Antibody Fv variants against CutA

The target was the divalent-cation tolerance protein CutA from Alphaproteobacteria.

Target sequence: MIKDKFCFVYVTVENFEQAELIAELAIKDKLVACANIFPESHSMFEWKGEVKLEKETVLLLKTLVNKYDLLEKLIIKNHVYETPCILKIDVSKGHKDFLKWVETSVSLSD

Starting Fv, numbered sequentially along each chain: VH: EVQLVQSGAEVKKPGESLKISCKGSGYDFTKYYISWVRQMPGKGLEWMGFIYLKIGRTNYAPSFQGQVTISADKSISTAYLQWSSLKASDTAMYYCARQGTQAPDRSFDSWGQGTLVTVSS VL: DIQMTQSPSSLSASVGDRVTITCRASQSVLTTLAWYQQKPGKAPKLLIYAASTLQSGVPSRFSGSGSGTDFTLTISSLQPEDFATYYCQQYDSSRLTFGQGTKVEIK

Modelled complex:
Amino acid sequence: MIKDKFCFVYVTVENFEQAELIAELAIKDKLVACANIFPESHSMFEWKGEVKLEKETVLLLKTLVNKYDLLEKLIIKNHVYETPCILKIDVSKGHKDFLKWVETSVSLSD
Amino acid sequence: EVQLVQSGAEVKKPGESLKISCKGSGYDFTKYYISWVRQMPGKGLEWMGFIYLKIGRTNYAPSFQGQVTISADKSISTAYLQWSSLKASDTAMYYCARQGTQAPDRSFDSWGQGTLVTVSS
Amino acid sequence: DIQMTQSPSSLSASVGDRVTITCRASQSVLTTLAWYQQKPGKAPKLLIYAASTLQSGVPSRFSGSGSGTDFTLTISSLQPEDFATYYCQQYDSSRLTFGQGTKVEIK
Repeated sequence: MIKDKFCFVYVTVENFEQAELIAELAIKDKLVACANIFPESHSMFEWKGEVKLEKETVLLLKTLVNKYDLLEKLIIKNHVYETPCILKIDVSKGHKDFLKWVETSVSLSD
Repeated sequence: EVQLVQSGAEVKKPGESLKISCKGSGYDFTKYYISWVRQMPGKGLEWMGFIYLKIGRTNYAPSFQGQVTISADKSISTAYLQWSSLKASDTAMYYCARQGTQAPDRSFDSWGQGTLVTVSS
Repeated sequence: DIQMTQSPSSLSASVGDRVTITCRASQSVLTTLAWYQQKPGKAPKLLIYAASTLQSGVPSRFSGSGSGTDFTLTISSLQPEDFATYYCQQYDSSRLTFGQGTKVEIK
């Protein structure tokens, strides 16, 4: 099943520069094939009875399920949050040529 | 008790180097930014930059980029602010402050006592 | 860069007065705004964070309001120890900025 092999990893970070660092390290280590960085999102949440808003950057990583555990460790190591948002999203269907490219992009040659 | 203790006052001449320190205690030093803030005589507060101790990353205000170096030694819970060549215009009070890293509190909740730097001929 | 402009630059008030200080951001900072108090010769002290959340240990006569670009610090009944300079600060971006300060003096 494709969902057993391919995933996105959704990460929120404080800013673009932090997303860029994490993405570069993950790509260099062949833990992800590519990254999308969405430089501004508004995070809304309740704090002490009041709604608060702040800016975050969304990082979306495309990879294999078997890379997730190492990828999570890399993200935690380089994340400034004590409790970071790191979520795996299974891919149930995708374009075959793109999925092949993802697989070959994270293949270790050594 | 959270404390930030800065090094003592400095009297220097233009062109000399200087490194001042900020030592944290009573909390996990690696879980926060340390920011540096300049206050020139009779003036307001200016954010200079911060360092995130866990990974050693720095970020500078544009006017201070290339003018100072922010560093840390996490083994002794200490952050540093450093000049390679002081100018008379560097005369000011310098504060370090602990800064939260995650919403909603990324403000400066604890401050050092300040280090007065005087640069004169 | 987000400029923070405080109003007024200074004010004179009597003990017991209600004091209001405003802070305007050049672009929206959402609710990521703090207020600090600084007495002469002392380090600043955090009063309010996240626009309206009172820092632990700060007297309840202090309150903050606003979001986006317009923010207000209110002291409901001024006390002798409240004569100080007050600064707002945005922390919405990786480049933090302070307002120029508001000095509150005894009349």

The structures and binding effects described here may be plausible, but all were computed and none was measured.

1. The first variant was VL Thr53→Trp, in CDR-L2, where the threonine hydrogen-bonded to target Lys52. It was predicted to bind far worse than the starting design, which remained the reference. No reliable bound structure emerged, but the bulky indole probably could not reproduce a bond made by a small hydroxyl close to the backbone.

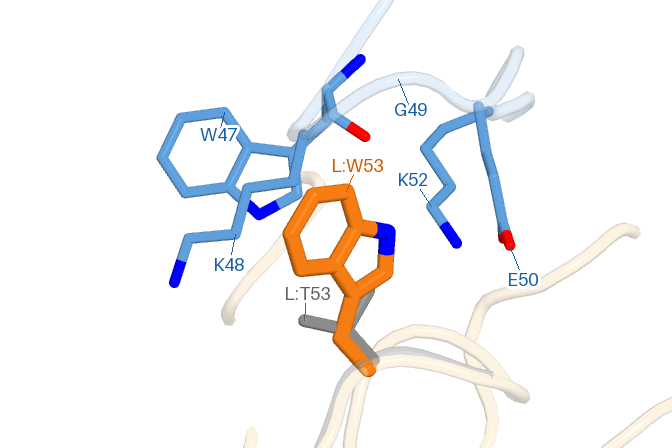
VL Thr53→Trp laid onto the earlier design's pose near target Trp47, Glu50 and Lys52, with the old side chain gray, the new one orange and target residues blue. The close-ups each come from a single predicted structure, whose polar contacts are dashed; some don't hold up in repeat predictions, and the text doesn't count them.

2. VH Thr101→Ser was combined with VL Tyr49→His/Ser52→Gly. VH Thr101 lay against target Val80 and hydrogen-bonded to its backbone, VL Tyr49 bonded to target Trp47, and VL Ser52 to target Glu50 and Lys52. The calculation strongly disfavored the variant and left its placement uncertain. Every replacement trimmed a contacting side chain, so any of them could have been responsible.

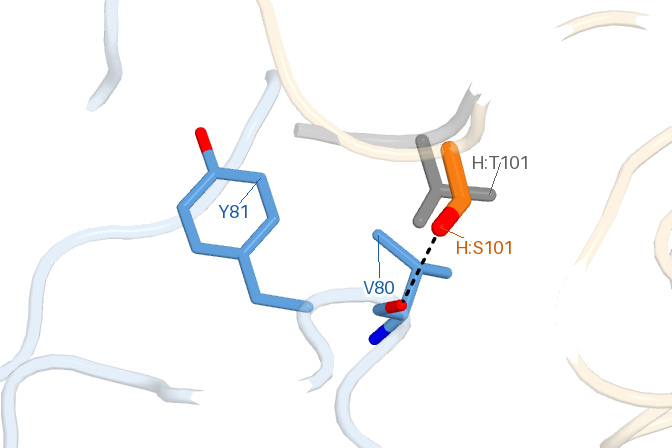
VH Thr101→Ser beside target Val80 and Tyr81.

3. Next came VH Pro104→Gln with VL Ser52→Thr/Asp92→His. The proline rested on target Phe45 and Trp47, the serine bonded to target Glu50 and Lys52, and the aspartate formed a salt bridge with target Lys55. The modelled interaction got much weaker, with no dependable pose to inspect. Losing the charge pair, or putting a flexible polar residue against the aromatic rings, may have contributed.

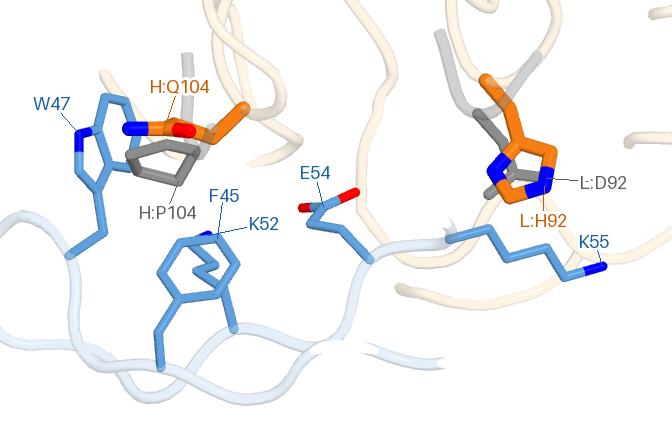
VH Pro104→Gln and VL Asp92→His with target Phe45, Trp47 and Lys55.

4. VL Leu30→Lys/Thr31→Arg changed CDR-L1, where the leucine covered target His42, Leu53, Glu54 and Lys55 and the threonine hydrogen-bonded to the backbone of target Leu53. Predicted binding was far worse, and the complex was too uncertain to interpret. Long cationic side chains plausibly fitted poorly against a target strand that already carried Lys52 and Lys55.

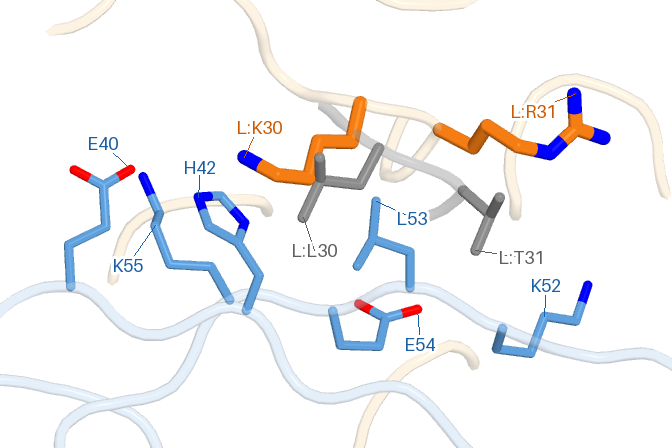
VL Leu30→Lys/Thr31→Arg near target His42 and Lys52 through Lys55.

5. In VH Tyr52→Phe/Ala103→Arg, the original CDR-H2 tyrosine touched target Val80 and bonded to its backbone, while the CDR-H3 alanine sat against target Phe45 and Glu54. The modelled interface improved, and this variant became the reference. VH Phe52 kept the packing without the hydrogen bond. VH Arg103 retained the alanine's neighbors and reached further into the target, contacting Tyr81, hydrogen-bonding to Ser43 and forming a salt bridge with Glu56. A long cation seemed well suited to this aromatic, acidic patch, although neither replacement was tested alone.

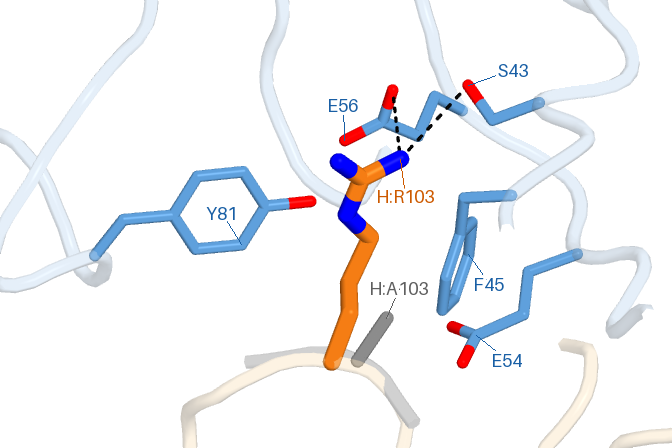
VH Ala103→Arg among target Ser43, Phe45, Glu54, Glu56 and Tyr81.

6. The next variant was VH Tyr33→Arg/Pro104→Leu/Arg106→Ser. The tyrosine hydrogen-bonded to target Glu14 and Gln18, the proline met target Phe45 and Trp47, and VH Arg106 bridged target Glu14 and Glu54. The calculation disfavored the combination. VH Arg33 paired with target Glu14 and VH Leu104 extended its packing to target Lys52 and Glu54, but VH Ser106 only grazed target Glu14. The additions apparently did not repay the lost salt bridges and hydrogen bonds.

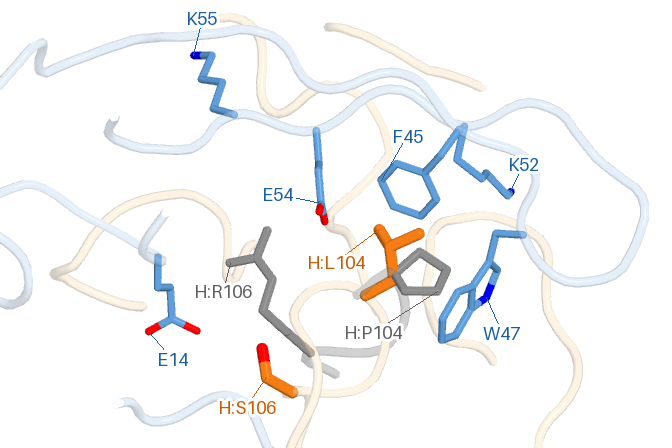
VH Pro104→Leu/Arg106→Ser with target Glu14, Phe45, Trp47 and Glu54.

7. VH Arg57→Ile accompanied VL Leu30→Val/Thr32→Asn. The arginine only brushed target Glu17 and Leu21, the leucine spanned target His42 and Leu53 through Lys55, and the threonine lay against target Glu54. This variant was predicted to bind worse. VH Ile57 settled on target Leu21 and VL Asn32 bonded to target Glu54, but VL Val30 scarcely reached target Leu53. Lost leucine packing was a likely cause, though VH Gln102 also gave up bonds to the target backbone.

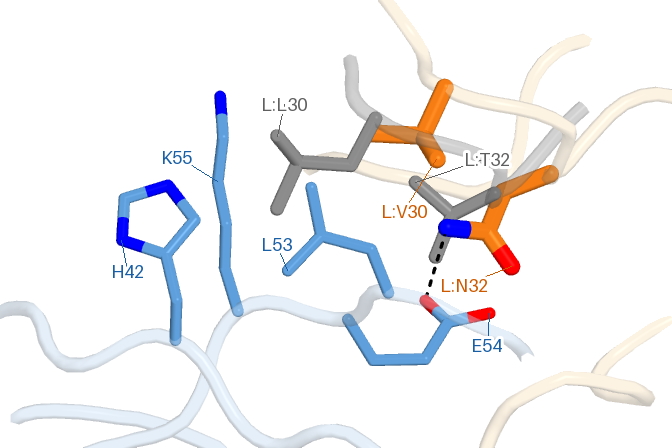
VL Leu30→Val/Thr32→Asn beside target His42, Leu53, Glu54 and Lys55.

8. VH Arg103→Tyr was tried with VL Leu30→Asp/Ser94→Met. The arginine engaged target Ser43, Glu56 and their neighbors, the leucine covered the strand around target Glu54, and the serine hardly touched target Asn15 and Glu17. The modelled interface deteriorated sharply, leaving no trustworthy arrangement. Removing a positive charge and adding a negative one near target glutamates was probably costly.

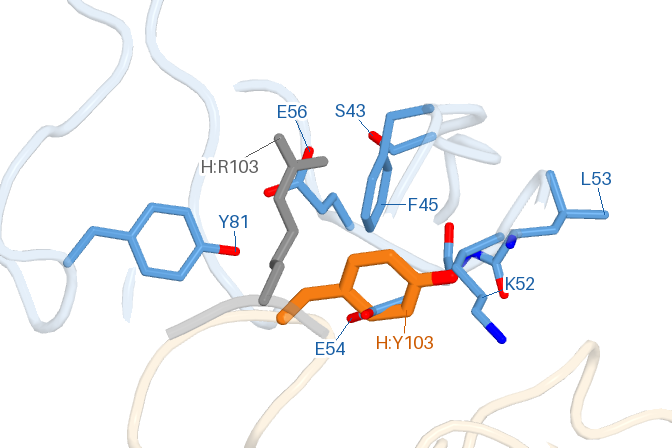
VH Arg103→Tyr laid onto the earlier design's pose near target Phe45, Glu54, Glu56 and Tyr81.

9. VH Gln102→Val came with VL Ala50→Arg/Ser94→Glu. The glutamine bonded to the backbone of target Val80 and Glu82 and lay along target Tyr81; the alanine touched target Lys52 and bonded to it through its own backbone; the serine skimmed target Asn15 and Glu17. The calculation heavily disfavored this set and could not place it reliably. Possible causes included the lost amide and like charges introduced beside target Lys52 and Glu17.

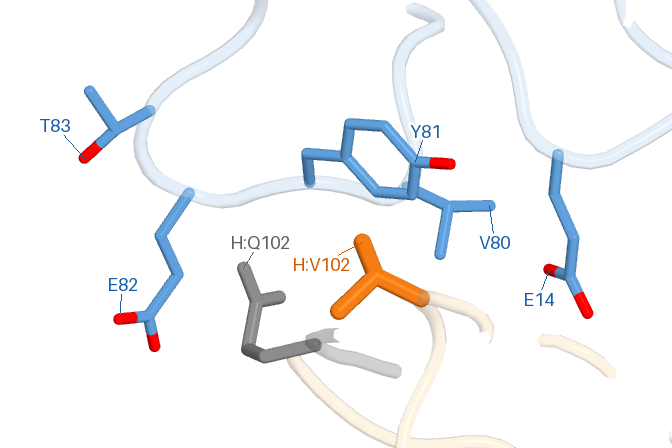
VH Gln102→Val laid onto the earlier design's pose near target Val80 through Thr83.

10. VH Tyr33→Val/Phe52→Ile/Gln102→Trp altered all three VH loops. The old residues respectively bonded to target Glu14 and Gln18, rested on target Val80, and bonded to the target backbone at Val80 and Glu82. The modelled interaction became far weaker. Without a credible pose the cause stayed open, though valine could not supply the tyrosine's hydrogen bonds and tryptophan may have crowded the target loop.

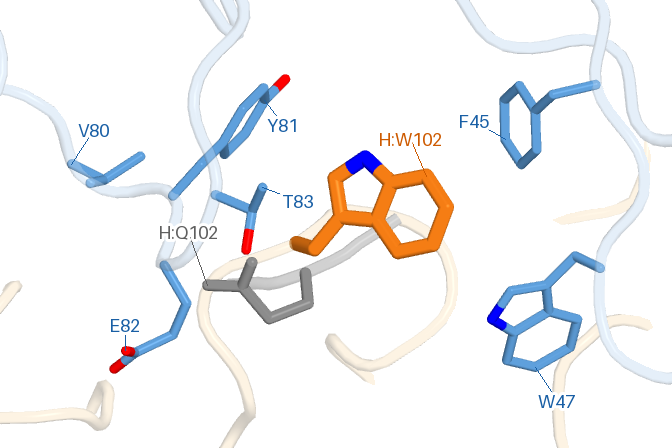
VH Gln102→Trp with target Phe45, Trp47 and Val80 through Thr83.

11. VH Arg106→Leu replaced the CDR-H3 residue that formed salt bridges with target Glu14 and Glu54. On its own, it was predicted to bind far worse, and no convincing complex resulted. Leucine offered the carboxylates neither charge nor hydrogen bonds, which suggested that this reference depended on a cation between them.

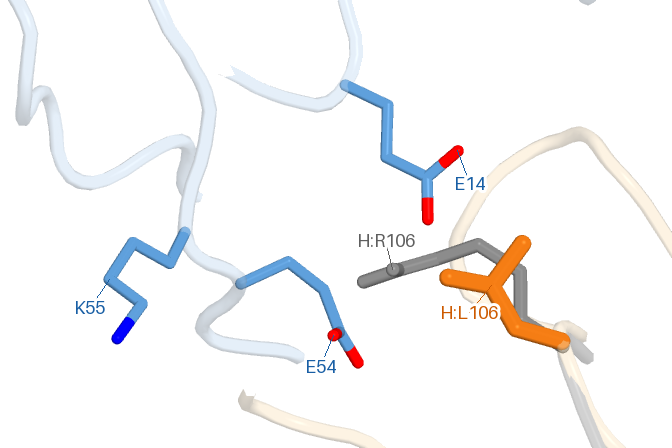
VH Arg106→Leu near target Glu14, Glu54 and Lys55.

12. VH Gln99→Arg/Asp105→His/Asp109→Asn changed CDR-H3 residues that had no consistent contact with the target. The calculation favored the variant, making it the new reference. VH Arg99 formed a salt bridge with target Glu14, VH His105 leaned on target Trp47, and VH Asn109 stayed out of contact. Elsewhere, VH Ile55 gained packing on target Asn78 and Val80, while VH Lys31 lost its bridge to target Glu82. Each replacement shifted the loop's charge in the positive direction, which probably suited the acidic surface opposite.

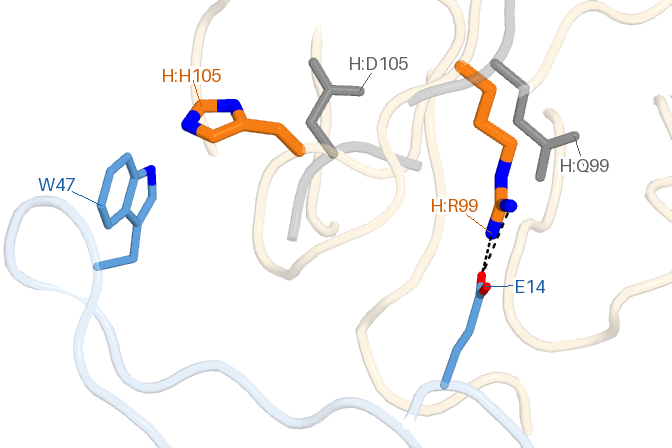
VH Gln99→Arg/Asp105→His with target Glu14 and Trp47.

13. VH Gln102→Leu was paired with VL Asp92→Trp. The glutamine now touched target Tyr81 and Thr83 and bonded to the latter's backbone, and the aspartate paired with target Lys55. The modelled interface deteriorated. VH Leu102 met target Trp47 instead, while VL Trp92 lay on target Glu40 and Lys55 and bonded to that lysine through its backbone. The new packing seemed a poor exchange for the polar contacts, and VH Tyr33 also lost hold of target Glu14.

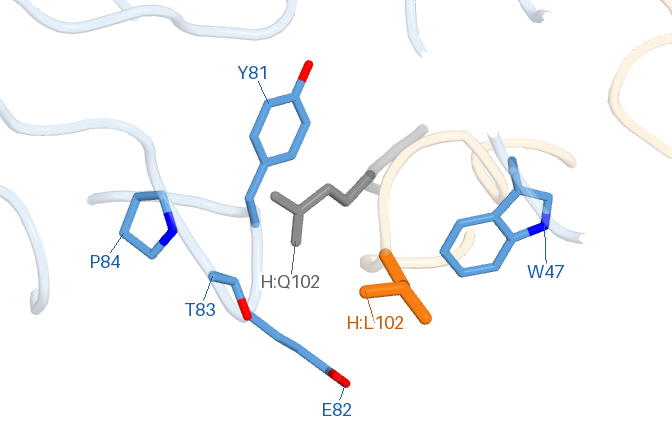
VH Gln102→Leu near target Trp47, Tyr81 and Thr83.

14. VH Ile34→Gln affected a CDR-H1 residue with no sustained target contact. The variant was predicted to bind better and was carried forward as the reference. The glutamine did not engage the target either, but VH Lys31 recovered its salt bridge with target Glu82 and VH Arg106 packed against target Glu14. Direct contacts at the replaced position did not explain the gain; a shift in the loops was one possibility.

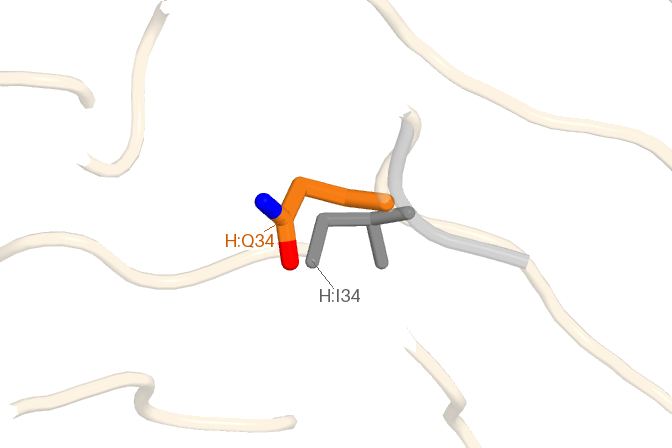
VH Ile34→Gln, with no target residue close enough to be drawn.

15. VH Arg57→Tyr/Thr58→Ile was combined with VL Thr32→Ser. Neither CDR-H2 residue held a steady contact, and the VL threonine rested against target Glu54. Predicted binding was essentially unchanged, so the reference stood. VH Tyr57 lay on target Gln18, while VL Ser32 only grazed target Leu53 and Glu54. Packing gained in one place may have offset packing lost in another.

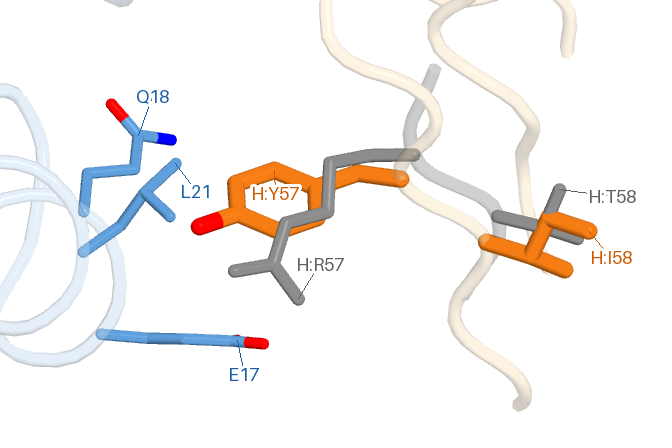
VH Arg57→Tyr/Thr58→Ile beside target Glu17, Gln18 and Leu21.

16. VH Arg57→Tyr appeared again, now with VL Thr32→Ser/Tyr91→Phe. Of the old residues, only the threonine had a regular partner, target Glu54. The modelled interaction got stronger, and the variant became the reference. VH Tyr57 hydrogen-bonded to target Asn15 and Glu17 and lay against the target helix at Glu17 and Gln18. VL Ser32 made little contact and VL Phe91 none that persisted. VH His105 gained packing and a backbone hydrogen bond with target Glu54, although VH Arg99 lost its salt bridge. The difference from variant 15 lay in adding VL Phe91 or keeping VH Thr58, presumably acting indirectly.

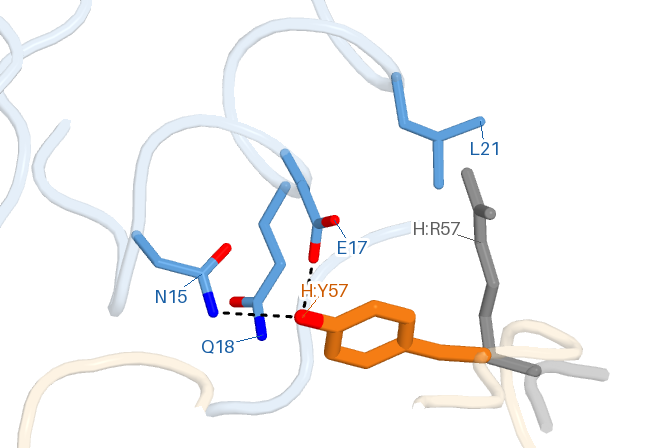
VH Arg57→Tyr with target Asn15, Glu17, Gln18 and Leu21.

17. VL Tyr49→Asp changed a framework residue that hydrogen-bonded to target Trp47. The calculation disfavored it by a wide margin. The aspartate made no lasting target contact, VH Arg106 came away from target Trp47, and VH His105 lost target Glu54. The tyrosine's length and ring probably both reached the target and supported CDR-H3, a reading also compatible with the histidine in variant 2.

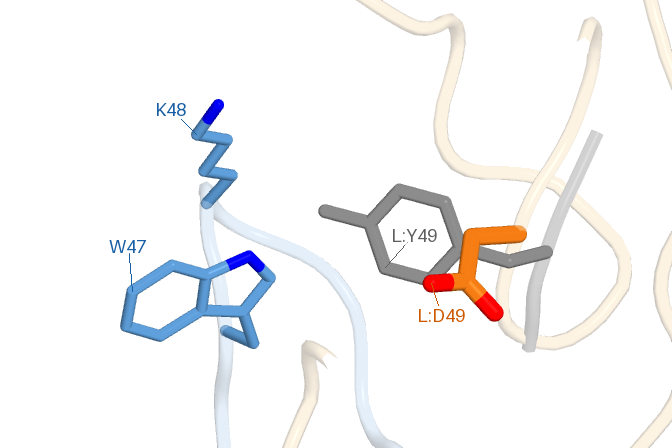
VL Tyr49→Asp near target Trp47 and Lys48.

18. VL Thr53→Tyr replaced the CDR-L2 threonine bonded to target Lys52. The modelled interface deteriorated greatly. The tyrosine touched target Trp47, Lys48 and Lys52 and bonded to target Glu50, but the hydrogen bond to Lys52 disappeared, as did the backbone pairing of VL Thr31 with target Leu53. Together with variant 1, this suggested that a large ring here disturbed the seating of VL on the target strand despite adding contacts.

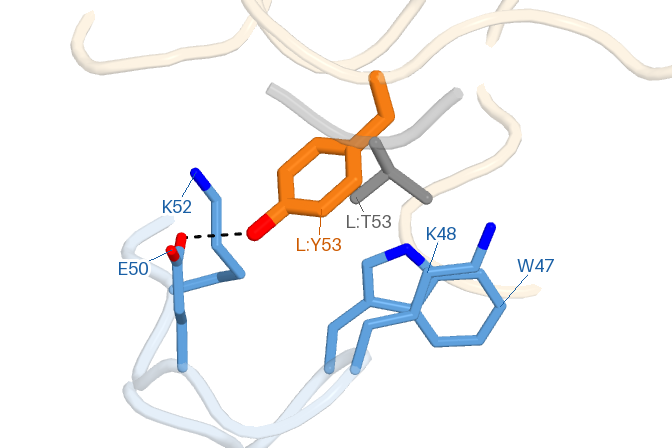
VL Thr53→Tyr among target Trp47, Lys48, Glu50 and Lys52.

Variant 16 was the best overall and was predicted to bind far better than the starting design. It carried VH Ile34→Gln/Tyr52→Phe/Arg57→Tyr/Gln99→Arg/Ala103→Arg/Asp105→His/Asp109→Asn and VL Thr32→Ser/Tyr91→Phe, and its interface was modelled with confidence.

Final sequence: VH: EVQLVQSGAEVKKPGESLKISCKGSGYDFTKYYQSWVRQMPGKGLEWMGFIFLKIGYTNYAPSFQGQVTISADKSISTAYLQWSSLKASDTAMYYCARRGTQRPHRSFNSWGQGTLVTVSS VL: DIQMTQSPSSLSASVGDRVTITCRASQSVLTSLAWYQQKPGKAPKLLIYAASTLQSGVPSRFSGSGSGTDFTLTISSLQPEDFATYYCQQFDSSRLTFGQGTKVEIK

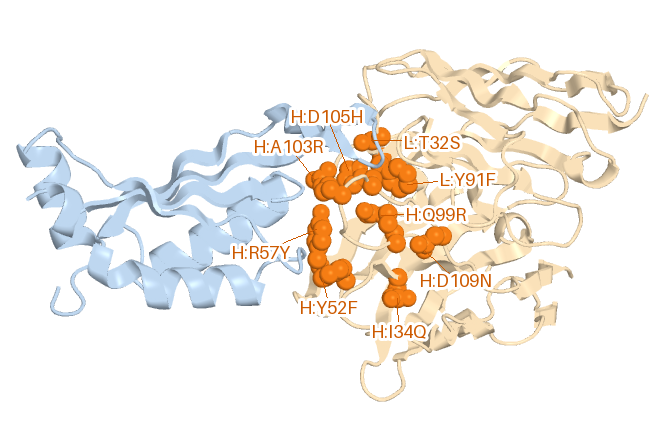
The whole final complex, with the target pale blue, the binder pale orange and side chains that differ from the start as orange spheres.

The predictions favored a positively charged CDR-H3 facing target Glu14, Glu54 and Glu56 and the rings of target Phae45 and Trp47. In the final model, VH Arg103 supplied salt bridges, VH Pro104 covered the rings and VH His105 met target Glu54. VH Arg106 was strongly preferred to leucine, although its contacts shifted between references. Alongside, VH Phe52, Ile55 and Thr101 offered nonpolar surface to target Val80, while VH Tyr33 and Tyr57 combined packing with hydrogen bonds around target Glu14 through Gln18. VH Gln34 was the only favorable replacement tested alone; the others earned credit in groups.

On VL, the calculation favored keeping the fit along the target strands: a full-sized hydrophobic side chain at Leu30, backbone pairing at Thr31, tyrosine at position 49, small residues at Ala50, Ser52 and Thr53, and acidic Asp92 opposite target Lys55. The clearest things to avoid were large aromatics at VL 53, aspartate at VL 49 and loss of arginine at VH 106. Combined variants also argued, less directly, against placing cations near the target's lysines or trading polar contacts for hydrophobic bulk.